# Designing an antibody against a bacterial four helix bundle protein

Target, a four helix bundle protein: MLKSGTAIGALIREAQQAESRADFIHKLSIALKEANETEYWIDLLYQSQLIEKKGYESIKPDIVELLKLLTSIIKSTKNRRDNG

Starting Fv, with heavy (HC) and light (LC) chains each numbered sequentially: VH: EVQLQQSGPELVQPGASVKISCKTSGYNFLSNKVHWVKQSHGKSLEWIGGIIPGLGLVSYKQSFKDKATLTVDKSSSTAYMELNSLTSEDSAVYYCATGFGDYWGQGTLVTVSA VL: DILLTQSPAILSVSPGERVSFSCRASQSVSDDLHWFQQRINGSPRLLIEYATKLASGIPSRFSGSGSGTDFTLTINSVESEDIADYYCQQGAYYPPTFGSGTKLEIK

Folding the sequences together gives this model.
Amino acid sequence: MLKSGTAIGALIREAQQAESRADFIHKLSIALKEANETEYWIDLLYQSQLIEKKGYESIKPDIVELLKLLTSIIKSTKNRRDNG
Amino acid sequence: EVQLQQSGPELVQPGASVKISCKTSGYNFLSNKVHWVKQSHGKSLEWIGGIIPGLGLVSYKQSFKDKATLTVDKSSSTAYMELNSLTSEDSAVYYCATGFGDYWGQGTLVTVSA
Amino acid sequence: DILLTQSPAILSVSPGERVSFSCRASQSVSDDLHWFQQRINGSPRLLIEYATKLASGIPSRFSGSGSGTDFTLTINSVESEDIADYYCQQGAYYPPTFGSGTKLEIK
Repeated sequence: MLKSGTAIGALIREAQQAESRADFIHKLSIALKEANETEYWIDLLYQSQLIEKKGYESIKPDIVELLKLLTSIIKSTKNRRDNG
Repeated sequence: EVQLQQSGPELVQPGASVKISCKTSGYNFLSNKVHWVKQSHGKSLEWIGGIIPGLGLVSYKQSFKDKATLTVDKSSSTAYMELNSLTSEDSAVYYCATGFGDYWGQGTLVTVSA
Repeated sequence: DILLTQSPAILSVSPGERVSFSCRASQSVSDDLHWFQQRINGSPRLLIEYATKLASGIPSRFSGSGSGTDFTLTINSVESEDIADYYCQQGAYYPPTFGSGTKLEIK
């Protein structure tokens, strides 16, 4: 079972191997889905006291920033057609 | 307004390296791909590669994988392309461009002389 | 790599004439075909995106049509400032590729 941080990075690097714009968007969308699930599990583990506050505060901002970046990249890759 | 300002012309010897800069402003640098394009004298345009600055995610045309290296400096919103082991076949104008070619730099002439 | 074949290599027309540029792709690129103008000593300038969509700031005398493999750029009434090279470019598949270009001359 892949761990969330390294799994997201691997999925993003898989997008480098995309053969088309559509394939690139698809692969990054999978990475975004994994990043969203990771945020959910990090929040759940913290609220269930299975990870400490210091660990949570180290990780949470990075995953939030990654979510914002992936969303923006996917949008910018699609946006010209959607603005039409 | 969107601007891409490239570094000036280079006159270099065979075997040397050159690093071209492309300073950007007026748009979301981190989420928009920067493309690099070669145009040899009297010939069409050839895509070299692209970089998504926020992820450091690069892609190259196969023929340029061992020739070009794309990097960025996020703090200055500047993209770079380094060309190594220069030969006369590398003499060309090199452009940076945003996304799908909406905006282009002014071009950087690289001349490789004996 | 997707080959884009532009024809003819040179178009020579009089001011005010209608002119069309052809671009054919070696396989379907859907509507992911774009047109660029390059004046002498200038950078490429986007004219038409996604086969038919006029880019910002481009005069309405320019238009594009086609999909799949066959694409056309049209200038309804040629002006002297339109003297340039014209390139098509596909973005559907990596690597993005450009056509060989068509030079427009004014008699």

All structures and binding changes here are a model's predictions for each variant, not measurements.

## Around CDR-H2

Problem: HC Leu57 packs against the target's Ile12, Gln16 and Phe24. In what direction, if any, would L57H move predicted binding?

Solution: Downward. Histidine keeps the target's Gln16 and Phe24 but loses Ile12. Its polar ring probably suits this largely oily patch less well.

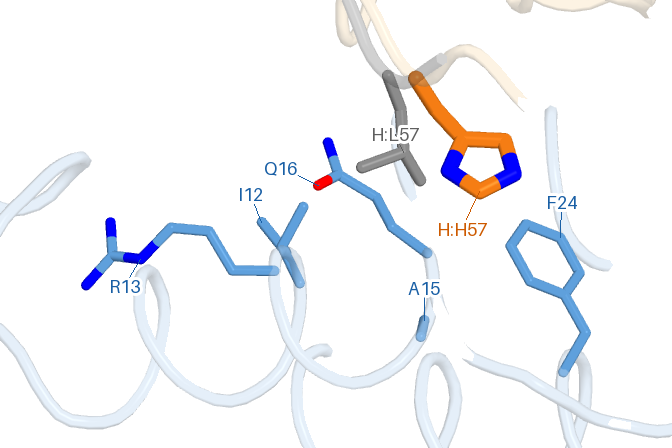
HC L57H near target Ile12, Gln16 and Phe24, with the old side chain gray, the new one orange and the target blue. Here and below, any dashes link polar atoms that lie close in one sampled model; the text follows the consensus of the predictions, so the two can differ.

Problem: HC Ile52 rests on target Phe24 and Ile73, and HC Leu55 on target Leu69 and Ile73. Would I52V with L55T be worth keeping?

Solution: No, predicted binding declines steeply, and the model cannot place the antibody reliably. Both mutations shrink hydrophobic side chains, plausibly leaving the patch poorly covered.

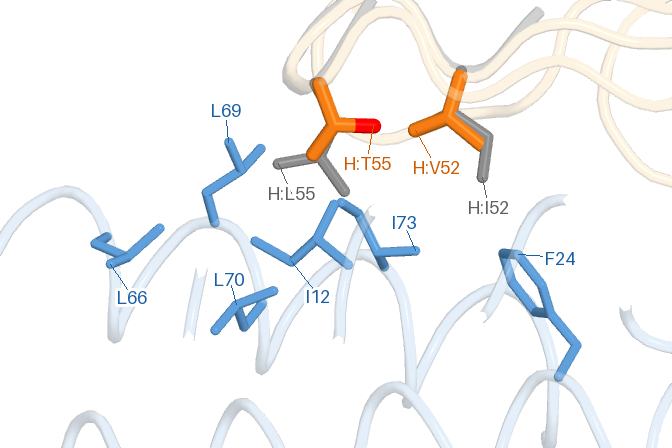
HC I52V and L55T near target Phe24, Leu69 and Ile73.

Problem: The next candidate pairs HC L55F with LC Y94L. HC Leu55 touches target Leu69 and Ile73, while LC Tyr94 in CDR-L3 lines target Ala18, Glu19 and Ser20. If the budget covers only improvements, does it qualify?

Solution: It doesn't; predicted binding falls sharply. With no trustworthy pose, contacts cannot tell us which mutation is responsible.

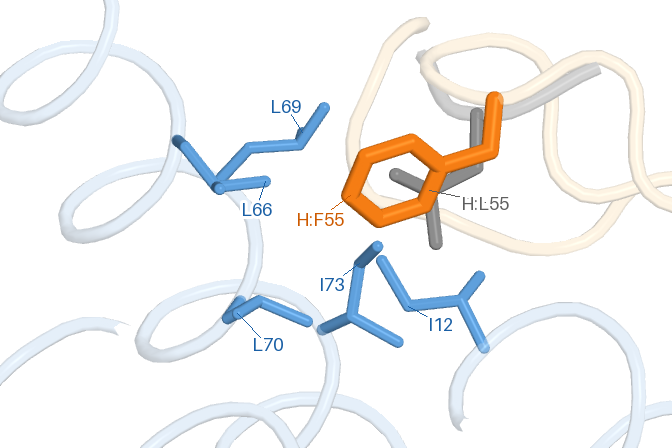
HC L55F near target Leu69, Leu70 and Ile73.

## Around CDR-H1 and CDR-H3

Problem: HC Lys33 in CDR-H1 and HC Gly99 in CDR-H3 make no lasting target contact. Does K33W with G99E weaken the interaction?

Solution: No, the predicted interaction tightens, and this becomes the best design so far. Tryptophan packs against target Phe24 and glutamate hydrogen-bonds to target Thr77. Putting two idle positions to work apparently outweighs several lost HC Ser31 contacts.

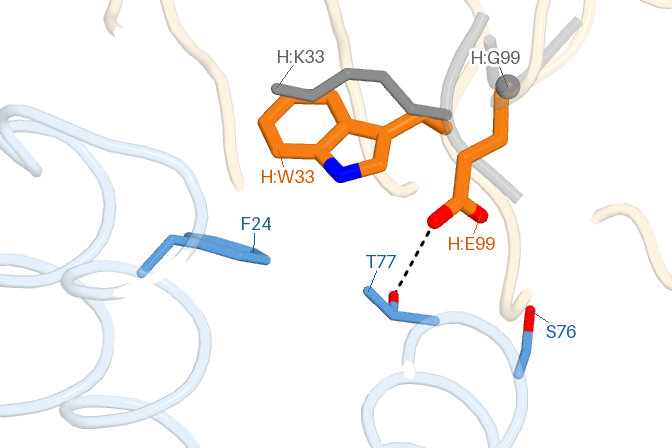
HC K33W and G99E near target Phe24, Ser76 and Thr77.

Problem: HC Trp33 now lies on target Phe24, and LC Tyr93 in CDR-L3 on target Ser20. Would binding suffer with HC W33I and LC Y93H?

Solution: Yes, it is predicted to suffer badly. Isoleucine loses steady contact, histidine only grazes target Glu19, and HC Leu55 leaves target Leu69 and Leu70. The lost indole's reach may matter, although this pair cannot isolate it.

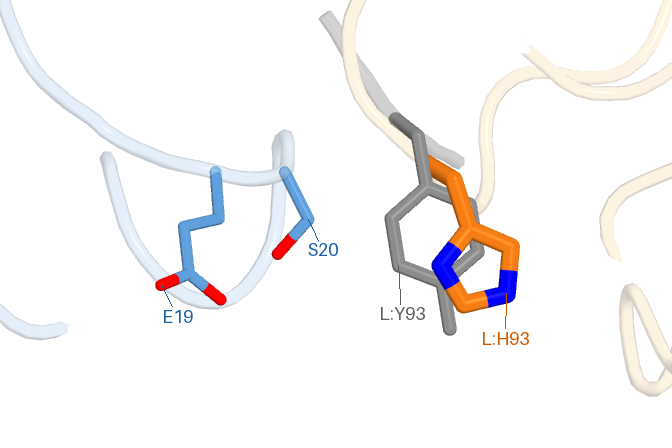
LC Y93H near target Glu19 and Ser20.

Problem: HC Val34 in CDR-H1 has no steady target contact. Is V34L a stronger or weaker binder than the best design so far?

Solution: Neither; predicted binding is about equal. Leucine also stays clear of the target, which likely explains the indifference. Valine stays.

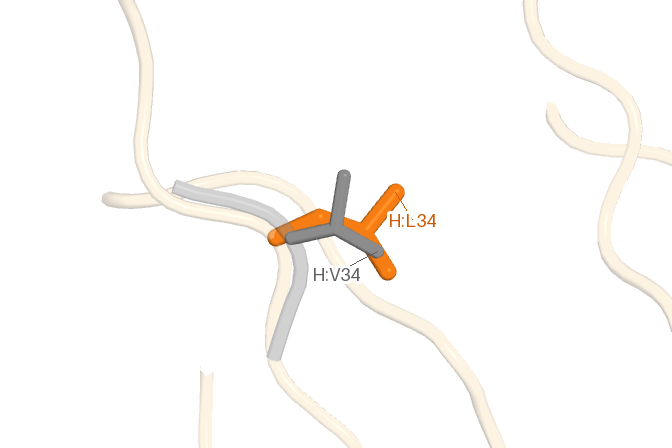
HC V34L, with no target residue close enough to draw.

Problem: HC Val58 in CDR-H2 brushes target Gln16, and HC Phe100 in CDR-H3 packs against target Thr77 and Arg80. Which way, if any, would V58I with F100H move predicted binding?

Solution: Upward, and both mutations carry forward. The HC Ile58 backbone hydrogen-bonds to target Gln16. Histidine keeps target Arg80 and hydrogen-bonds to the target's Ser76 backbone, which phenylalanine's side chain cannot do. HC Trp33 also bonds to target Thr77, and HC Ser31 regains contacts. This richer polar network may explain the pair's gain.

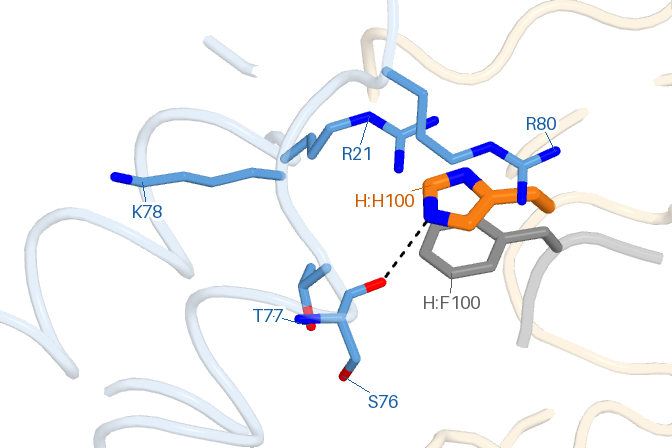
HC F100H near target Ser76, Thr77 and Arg80.

Problem: In CDR-H1, HC Ser31 hydrogen-bonds to target Ser72 and Ser76, while HC Asn32 skims that Ser76. Are S31R and N32Y worth adopting together?

Solution: No, predicted binding declines. Arginine packs against target Leu69 and Ser72, and tyrosine against Ser76, but the serine's hydrogen bonds vanish, as does the one from HC Trp33. Bulk seems a poor trade beside this helix.

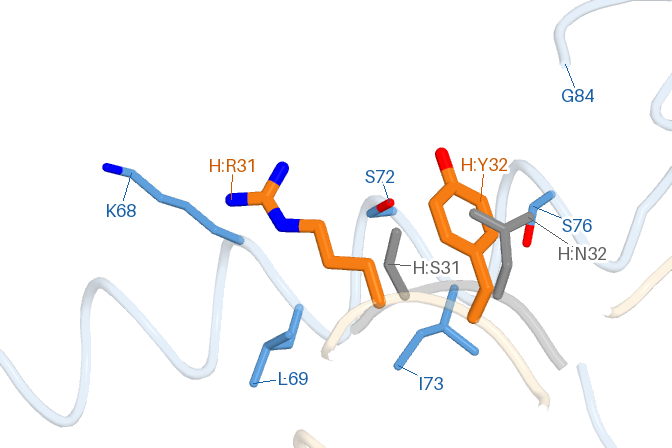
HC S31R and N32Y near target Leu69, Ser72 and Ser76.

## CDR-L2 and the heavy-chain loops

Problem: HC Leu57 touches target Gln16 and Phe24, and LC Lys53 in CDR-L2 hydrogen-bonds to the target's Arg80 backbone. With room only for improvements, does HC L57F plus LC K53W qualify?

Solution: It doesn't; predicted binding is flat. Phenylalanine keeps only target Gln16. Tryptophan packs against target Arg81, which loses its salt bridge to LC Asp31. Gains and losses may cancel.

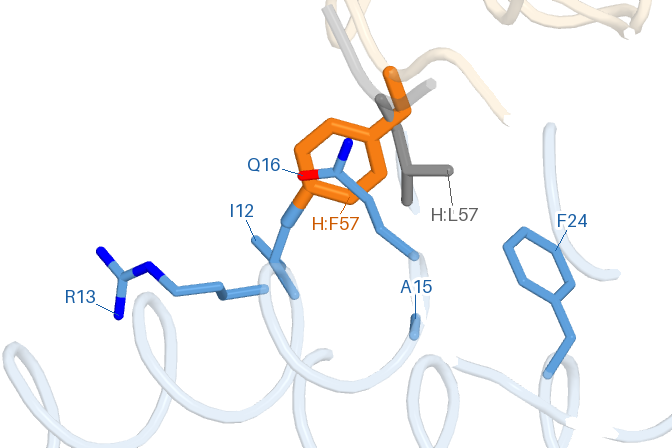
HC L57F near target Ile12, Gln16 and Phe24.

Problem: LC Tyr50 in CDR-L2 hydrogen-bonds to target Asn79 and packs along Asn79, Arg80 and Arg81. Does Y50I weaken the interaction?

Solution: No, it is predicted to tighten, giving a new best design so far. Isoleucine still packs against target Asn79 and Arg81, while LC Asp32 takes over hydrogen bonding to Asn79. The smaller side chain may let this target loop settle more comfortably.

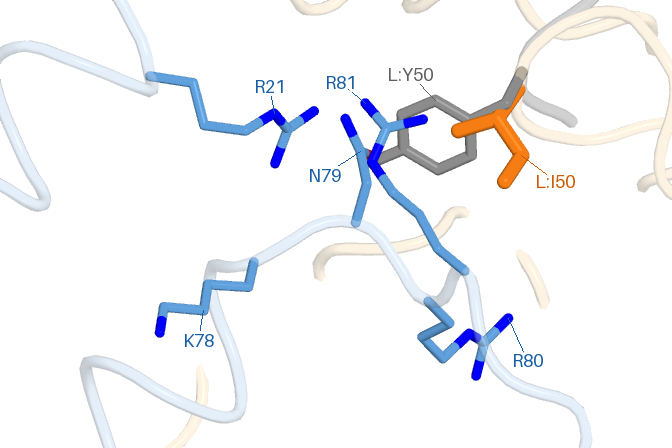
LC Y50I near target Asn79, Arg80 and Arg81.

Problem: HC Asn32 still only skims target Ser76. Would binding suffer with N32Y alone?

Solution: Yes, severely, in the prediction. Tyrosine packs against target Ser76, but HC Ser31 loses its hydrogen bonds to Ser72 and Ser76. The ring probably disturbs how the loop sits on the helix, consistent with the earlier candidate containing it.

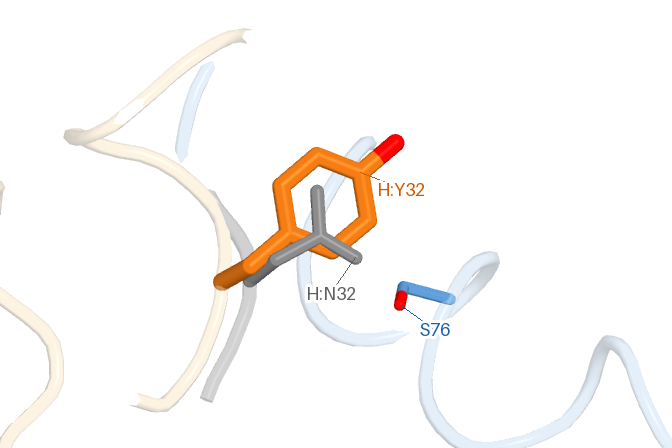
HC N32Y near target Ser76.

Problem: HC Trp33 engages target Phe24 and Thr77, and HC His100 the target's Ser76 backbone and Arg80. Does W33L with H100F make a stronger or weaker binder?

Solution: A much weaker one, by prediction. Leucine, like isoleucine earlier, makes no steady contact. Phenylalanine packs against target Ser76 and Arg80 without histidine's side-chain hydrogen bond, and HC Asp102 loses its salt bridge to Arg80. Either mutation could contribute, though both candidates that replace HC Trp33 fare very poorly.

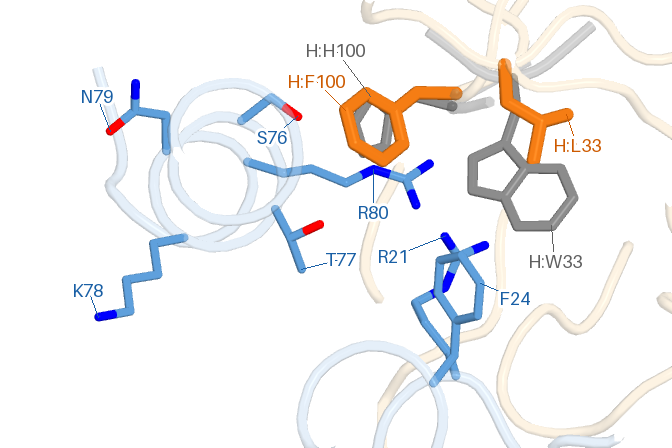
HC W33L and H100F near target Phe24, Ser76, Thr77 and Arg80.

## CDR-L3 and the heavy-chain loops

Problem: HC His100 meets target Ser76 and Arg80, while LC Tyr94 runs along target Ala18 to Ser20. In what direction, if any, would HC H100W with LC Y94I move predicted binding?

Solution: Downward. Isoleucine preserves tyrosine's contacts. Tryptophan keeps the bond to target Ser76 and spreads across Arg21 and Lys78 to Arg80, but HC Trp33 and LC Asp32 each lose a hydrogen bond. Crowding by the larger ring is one plausible cause.

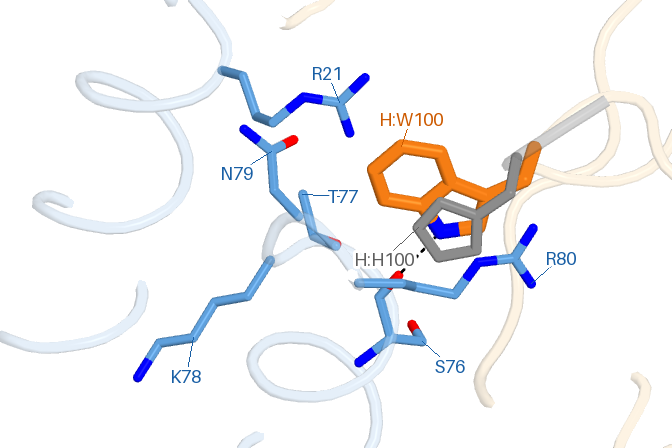
HC H100W near target Arg21, Ser76, Lys78, Asn79 and Arg80.

Problem: LC Tyr93 leans on target Ser20. Would Y93S be worth keeping?

Solution: Not especially; predicted binding barely changes, so tyrosine stays. Serine just brushes target Glu19 and Ser20, while LC Tyr94 picks up Arg21 and Phe24. The ring seems dispensable, which points suspicion toward HC W33I in the earlier pairing with LC Y93H.

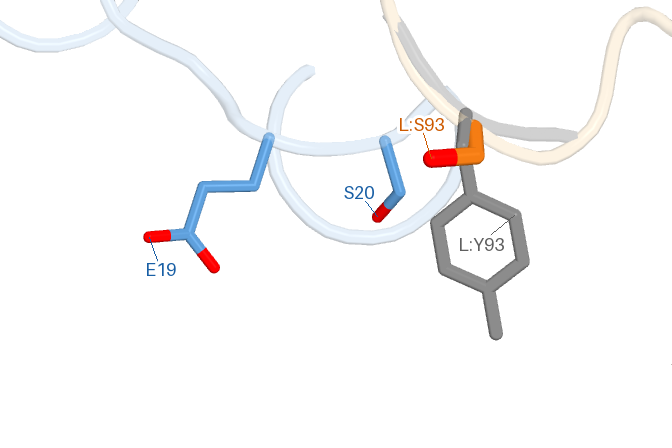
LC Y93S near target Glu19 and Ser20.

Problem: HC Gly54 in CDR-H2 grazes target Leu69, and LC Tyr93 touches target Ser20. On a budget for improvements only, does HC G54L with LC Y93W qualify?

Solution: It doesn't; predicted binding goes down. Tryptophan keeps target Ser20. The new leucine packs against target Leu69, but HC Leu55 loses Leu69 and Leu70, so it may simply displace a better-placed neighbor.

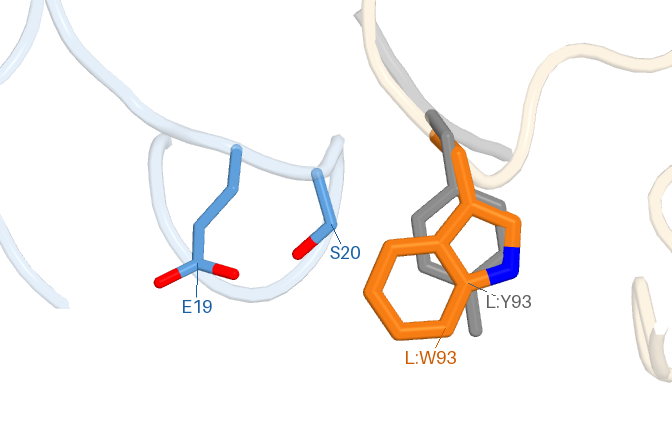
LC Y93W near target Glu19 and Ser20.

## The whole interface

The best design overall carries HC K33W, V58I, G99E and F100H with LC Y50I. It has a confidently modelled interface and is predicted to bind far better than the start.

Final sequence: VH: EVQLQQSGPELVQPGASVKISCKTSGYNFLSNWVHWVKQSHGKSLEWIGGIIPGLGLISYKQSFKDKATLTVDKSSSTAYMELNSLTSEDSAVYYCATEHGDYWGQGTLVTVSA VL: DILLTQSPAILSVSPGERVSFSCRASQSVSDDLHWFQQRINGSPRLLIEIATKLASGIPSRFSGSGSGTDFTLTINSVESEDIADYYCQQGAYYPPTFGSGTKLEIK

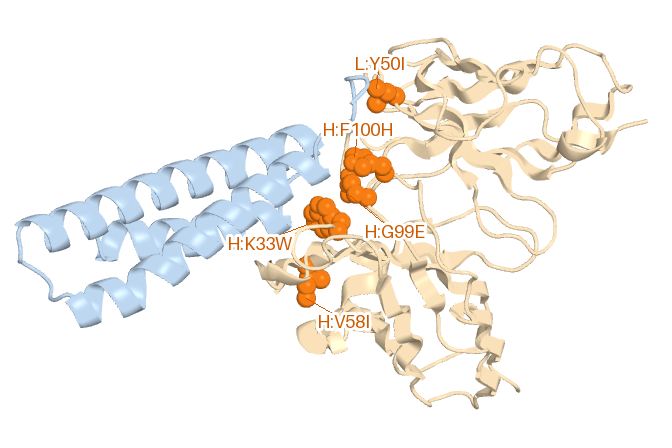
The final complex, with the target pale blue, the binder pale orange and the side chains that differ from the start as orange spheres.

The predictions favor covering the target's hydrophobic patch of Ile12, Phe24, Leu69, Leu70 and Ile73 with HC Ile52, Leu55 and a nonpolar residue at HC 57. HC Trp33 adds a large aromatic that reaches Phe24 and hydrogen-bonds to Thr77. The target's Ser72 and Ser76 suit compact polar partners, HC Ser31 and His100.

The target's arginines call for acids: HC Glu99 and LC Asp32 for Arg21, HC Asp102 and LC Glu49 for Arg80, and LC Asp31 for Arg81. Isoleucine is favored over tyrosine at LC 50, beside target Asn79. CDR-L3 holds target Glu19 and Arg21 through backbone hydrogen bonds, and LC 93 tolerates a small side chain.

The predictions argue against tyrosine at HC 32 and histidine at HC 57. On evidence from paired mutations only, they also discourage aliphatic replacements for HC Trp33, shrinking HC 52 and 55 together, and extra bulk at HC 54, 55 or 100.